# Designing a nanobody against mRNA interferase YafQ

The target is the mRNA interferase YafQ.

Target sequence: MRTIDRSSAFKRDYKREAKGRYRATLDNDLKPVLVALATDQPLDARYRDHDLSGDWAGYRECHIKPDLLLIYRKSDADTLRLARLGSHSELFG

Starting nanobody, numbered sequentially rather than by an antibody scheme: QLQLVESGGGLVQAGGSMRLSCAASRNIYYYLTGWHRQAPGKQRELVAKIIMEFTFYADSVKGRFTISRDNTKNTVYLQMNSLKVEDTAVYYCAAFDLSKGKTYWGQGTQVTVSS

Every structure and binding outcome here comes from prediction, and nothing has been measured.

## Around target K31 and the neighboring hydrophobic surface

Q: Round 1 makes the edit Y30P in the binder's CDR1, where tyrosine rests against target K31 and P32. What happens?

A: The edit is predicted to impair binding severely, leaving no reliable pose. Proline probably both removes the ring's packing and constrains the loop. The starting design remains the parent, the best design so far, on which each round builds.

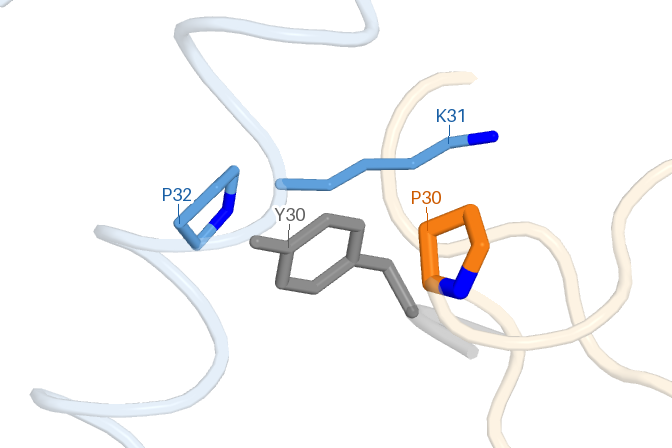
Y30P overlaid on the parent's pose near target K31 and P32, with the old side chain gray, the new one orange and target residues blue. Only one of the repeated predictions is pictured each time, with dashes for its possible hydrogen bonds; a bond that most other predictions lack is treated as absent in the text.

Q: Binder D97, in CDR3, forms a salt bridge with target K31 but lies near the like-charged target D27. How does D97W fare in round 2?

A: It is computed to be very unfavorable, and the binder cannot be placed with confidence. Losing the salt bridge and adding bulk likely outweigh any relief from repulsion.

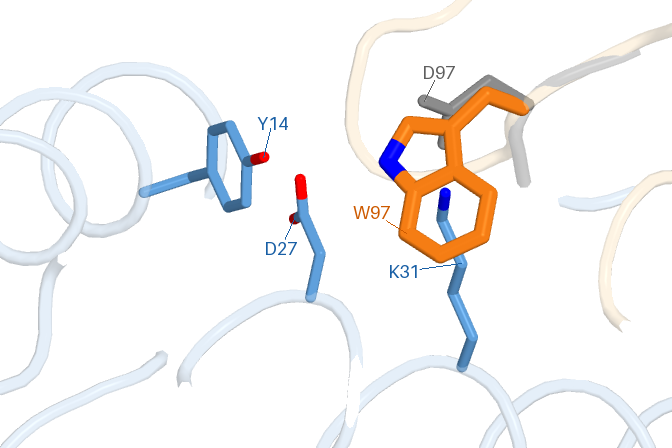
D97W overlaid on the parent's pose, with target Y14, D27 and K31.

Q: Round 3 replaces that same aspartate through D97Y and adds F56L in CDR2, where phenylalanine touches target M1. What follows?

A: The modelled interaction gets much weaker, with no dependable pose. This fits a need for the aspartate, although F56L may contribute.

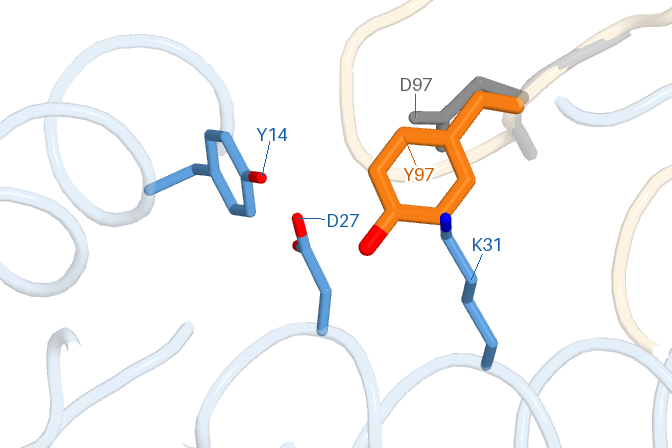
D97Y superimposed on the parent's pose beside target Y14, D27 and K31.

Q: Binder F54 lies against target T39 and Q41, and binder F56 against target M1. What do F54S and F56Y do in round 4?

A: The pair is predicted to impair binding, and the pose becomes uncertain. Serine may offer too little surface, but the two effects cannot be separated.

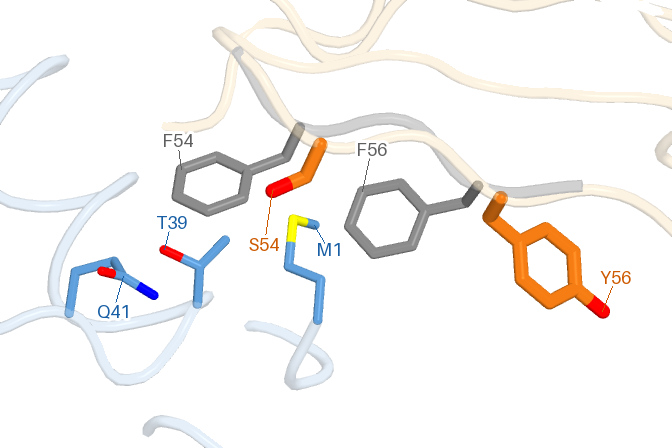
F54S and F56Y with target M1, T39 and Q41.

Q: Round 5 combines Y31A and L98Y. Binder Y31 hydrogen-bonds to target K31, while binder L98 nestles among target M1, I4, L34 and V35. What is the result?

A: The combination is computed to be strongly unfavorable, and no convincing complex emerges. Alanine cannot make the side-chain hydrogen bond, and tyrosine may crowd the leucine's site. Either could be responsible.

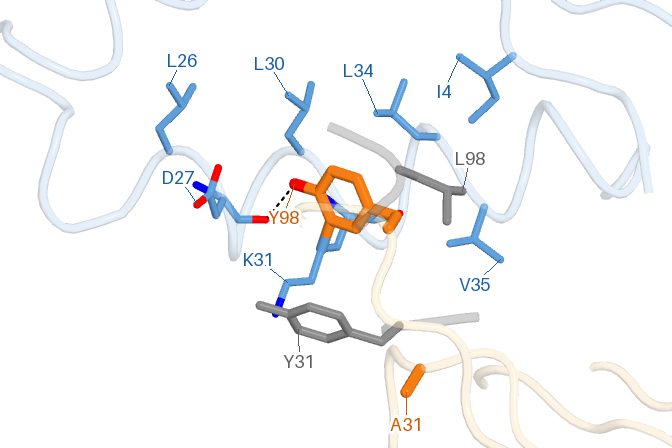
L98Y and Y31A with target residues including I4, K31, L34 and V35.

Q: Round 6 changes only that leucine, with L98T. How does threonine fare against target M1, I4, L34 and V35?

A: Predicted binding is greatly impaired, and the binder's position is unresolved. Shorter and more polar, threonine probably cannot cover this hydrophobic patch.

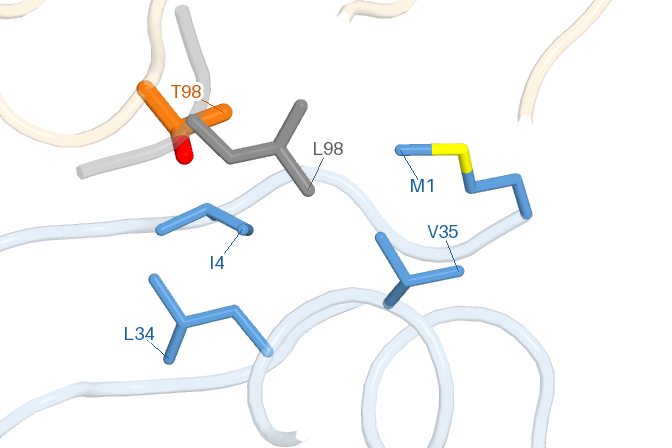
L98T laid onto the parent's pose, with target M1, I4, L34 and V35.

Q: Round 7 pairs Y30R with L32V. Binder Y30 contacts target K31 and P32, and binder L32 touches target M1. What happens?

A: The modelled interaction becomes far weaker, without a trustworthy pose. Arginine may be repelled by target K31, and valine may fall short of target M1, but neither edit is tested alone.

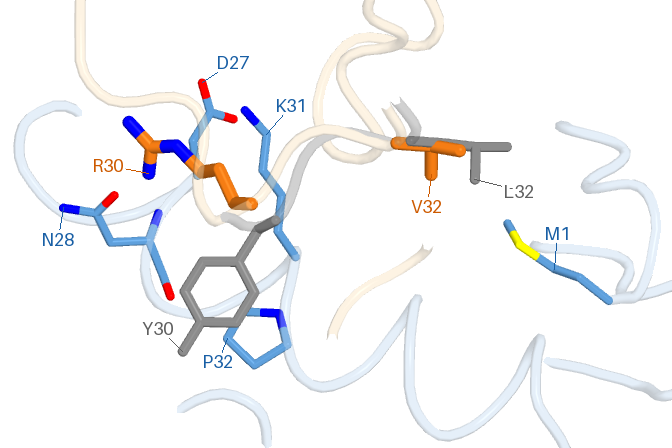
Y30R and L32V overlaid on the parent's pose, with target M1, D27, N28, K31 and P32.

Q: Binder I51, in CDR2, leans on target V35. What does swapping it for its isomer, I51L, do in round 8?

A: The swap is computed to be unfavorable, so the starting design is still the parent. Leucine touches target M1 as well as V35, and binder Y30 and Y31 gain packing, while binder F56 loses target M1. These contacts do not readily explain the decline.

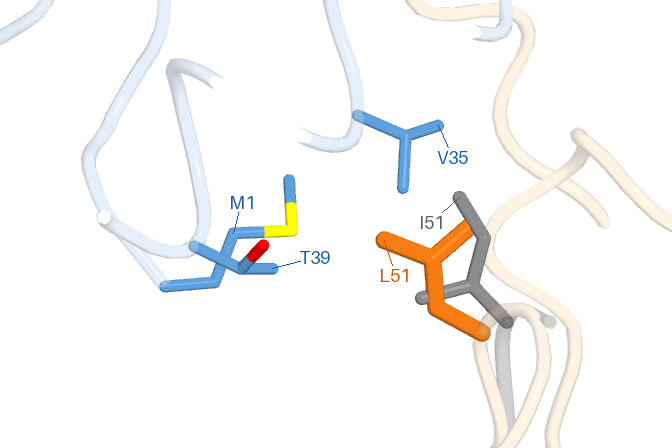
I51L with target M1, V35 and T39.

## The target strand at R6

Q: Binder G101, in CDR3, only grazes target R6. What comes of G101N in round 9?

A: It is predicted to improve binding greatly, and this variant becomes the parent. The asparagine lies against target R6 and hydrogen-bonds to it, likely supplying a polar partner where glycine has no side chain.

Other contacts shift too. Binder Y30 gains packing with target V35, and binder Y31 and D97 with target K31. Binder S99 and K100 lose target Y14, and the backbone hydrogen bond between binder K100 and target R6 disappears.

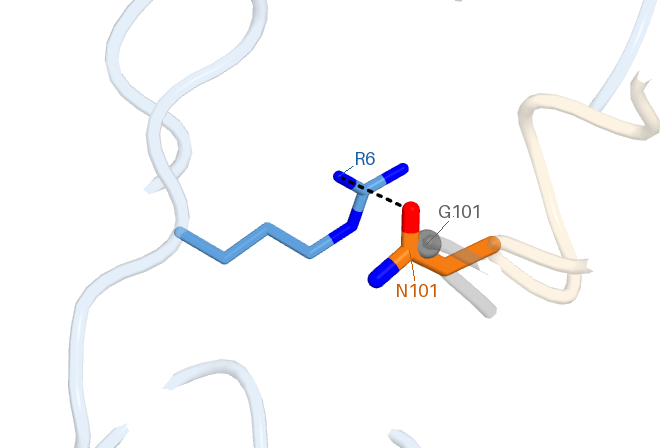
G101N beside target R6.

## Along the target's helical face, from D27 to V35

Q: In the parent carrying G101N, binder I51 touches target M1 and V35. How does I51V fare in round 10?

A: The modelled interaction gets weaker. Valine keeps target V35 but loses M1, suggesting that reach matters. Since leucine also falls behind, shape probably matters too.

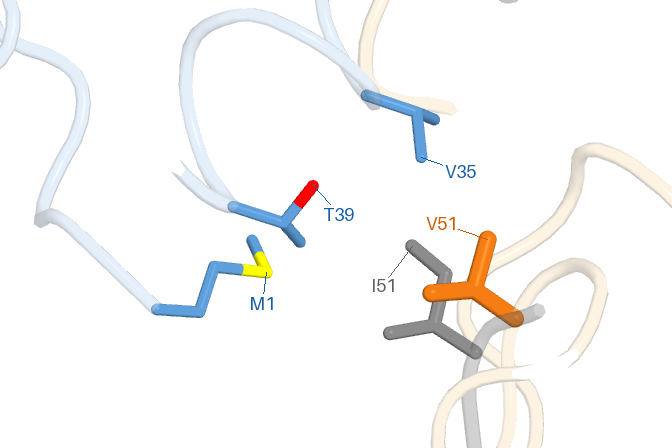
I51V with target M1, V35 and T39.

Q: Binder S99 hydrogen-bonds to target D27 and fits against target D27, L30 and K31. What does S99I do in round 11?

A: It is computed to be highly unfavorable. Isoleucine keeps those neighbors and adds target Y14, but the hydrogen bond goes, as does some packing by binder Y31, I51 and D97. Extra hydrophobic surface apparently cannot replace a small hydroxyl partner for the carboxylate.

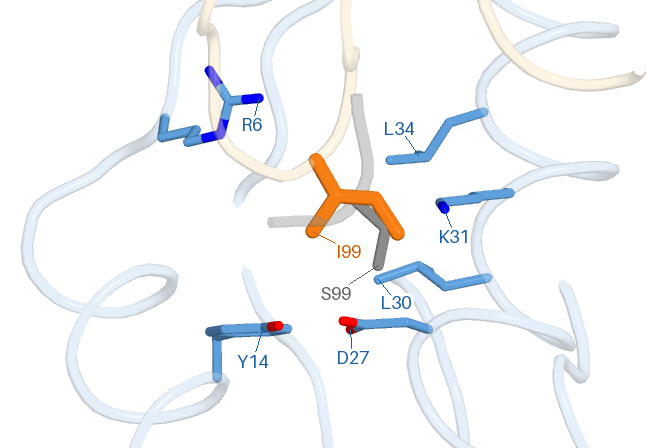
S99I among target residues including Y14, D27, L30 and K31.

Q: Round 12 replaces that serine beside target D27 through S99N, and adds F56N where phenylalanine now just brushes target M1. What follows?

A: Together they are predicted to impair binding sharply, and no clear pose results. Polarity alone may be insufficient at binder position 99 if the side chain is too large, although F56N confounds that reading.

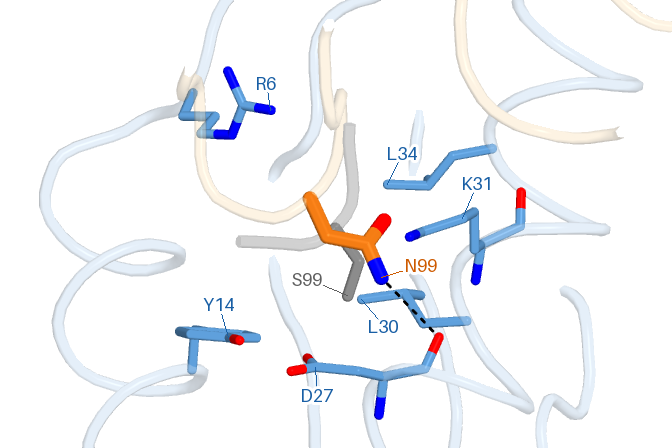
S99N with nearby target residues, including Y14, D27, L30 and K31.

Q: Binder K100 rests against target D27 and forms a salt bridge with it. What happens with K100N in round 13?

A: The modelled interaction weakens. Asparagine hydrogen-bonds to target D27, but binder S99 loses its own bond there, binder N101 loses packing with target R6, and binder D97 now sits near target D27. Lysine's positive charge plausibly helps between these acidic residues.

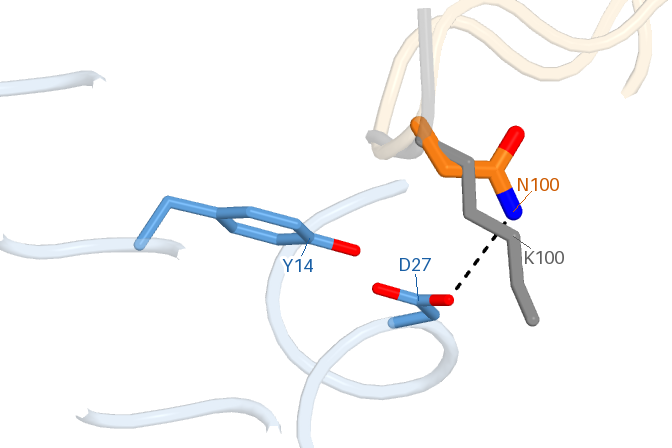
K100N with target Y14 and D27.

Q: Round 14 combines F54S, at the contact with target T39 and Q41, and K100Y, at the salt bridge with target D27. How does the pair fare?

A: It is computed to be very unfavorable, with the binder's placement left in doubt. Lost ring packing, lost charge or both could be the cause.

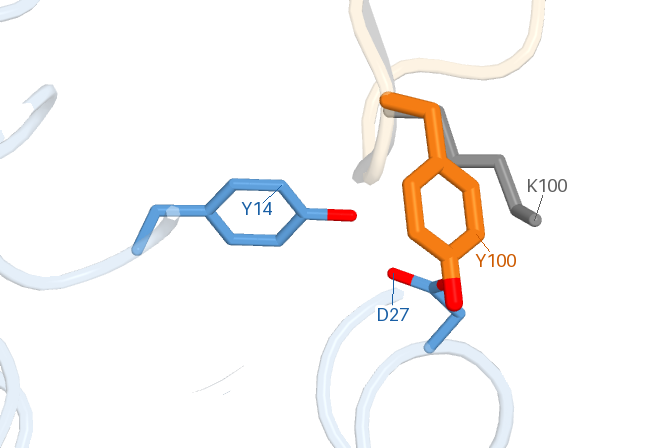
K100Y superimposed on the parent's pose near target Y14 and D27.

Q: Binder Y30 now spans target K31, P32 and V35. What does Y30D do in round 15?

A: Predicted binding is heavily impaired. Aspartate forms a salt bridge with target K31 but gives up target P32 and V35. Binder F54 picks up target V35, while binder Y31, I51 and D97 lose some packing. As with proline and arginine here, the missing broad ring is a likely cost.

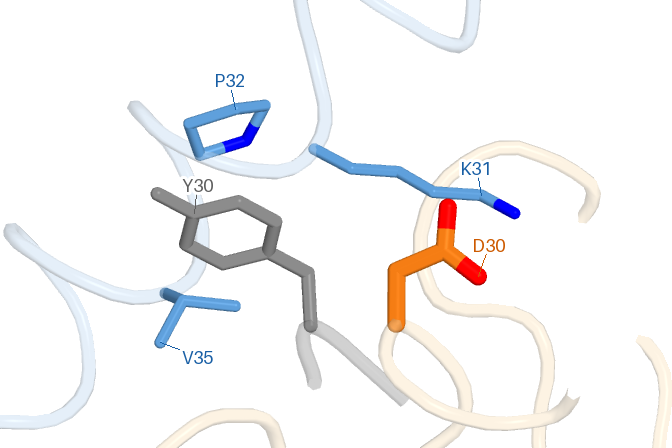
Y30D with target K31, P32 and V35.

## The edge at target T39

Q: Round 16 makes F54R and F56W. Binder F54 lies against target T39 and Q41, while binder F56 scarcely reaches target M1. What is the outcome?

A: The modelled interaction gets stronger, and both edits are kept. Arginine rests on target T39 and hydrogen-bonds to its backbone, whereas tryptophan makes no consistent target contact. The new bond is a plausible reason, but neither edit is isolated, so the credit belongs to the pair.

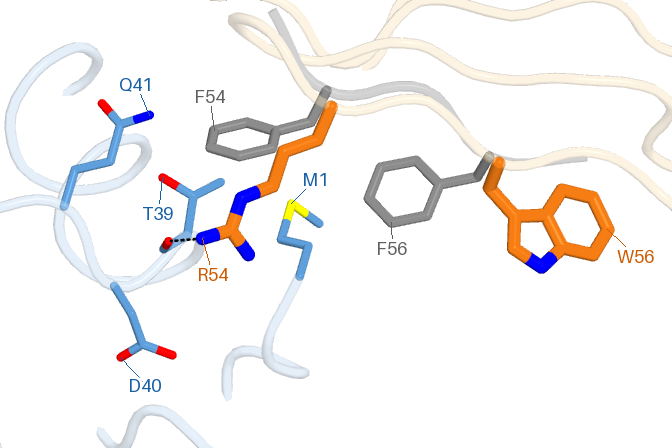
F54R and F56W with target M1, T39, D40 and Q41.

## The whole interface

The best design carries F54R, F56W and G101N. It is predicted to bind far better than the start, with a confidently modelled interface.

Final sequence: QLQLVESGGGLVQAGGSMRLSCAASRNIYYYLTGWHRQAPGKQRELVAKIIMERTWYADSVKGRFTISRDNTKNTVYLQMNSLKVEDTAVYYCAAFDLSKNKTYWGQGTQVTVSS

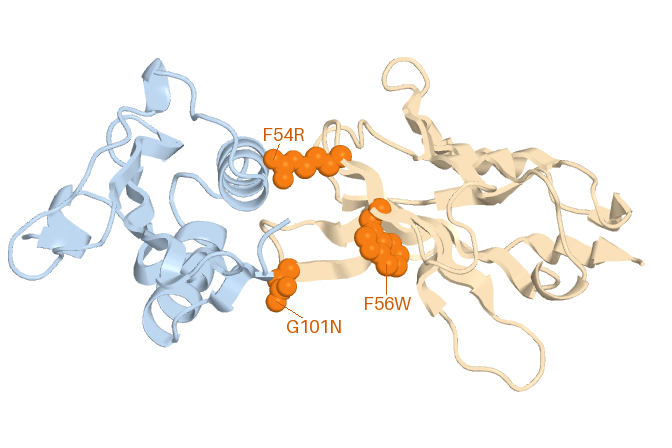
The final complex, with the target pale blue, the binder pale orange and the side chains changed by F54R, F56W and G101N as orange spheres.

The predictions favor a closely fitted hydrophobic center. Binder L98 covers target I4, L34 and V35, with isoleucine preferred at binder position 51 and tyrosine at 30. Binder L32 and M52 add contacts with target M1 and V35 respectively, though neither is tested alone.

Around that center, the predictions favor specific polar partners: binder Y31 and D97 for target K31, a small hydroxyl at binder S99 for target D27, and binder N101 for target R6. Lysine is preferred at binder position 100, although in the final model it touches target D27 without a salt bridge. At the edge, binder R54 and W56 are favored together.

The predictions argue against aromatic replacements for binder D97, a short polar residue at 98, larger side chains at 99, and giving up the ring at 30, even in exchange for a salt bridge.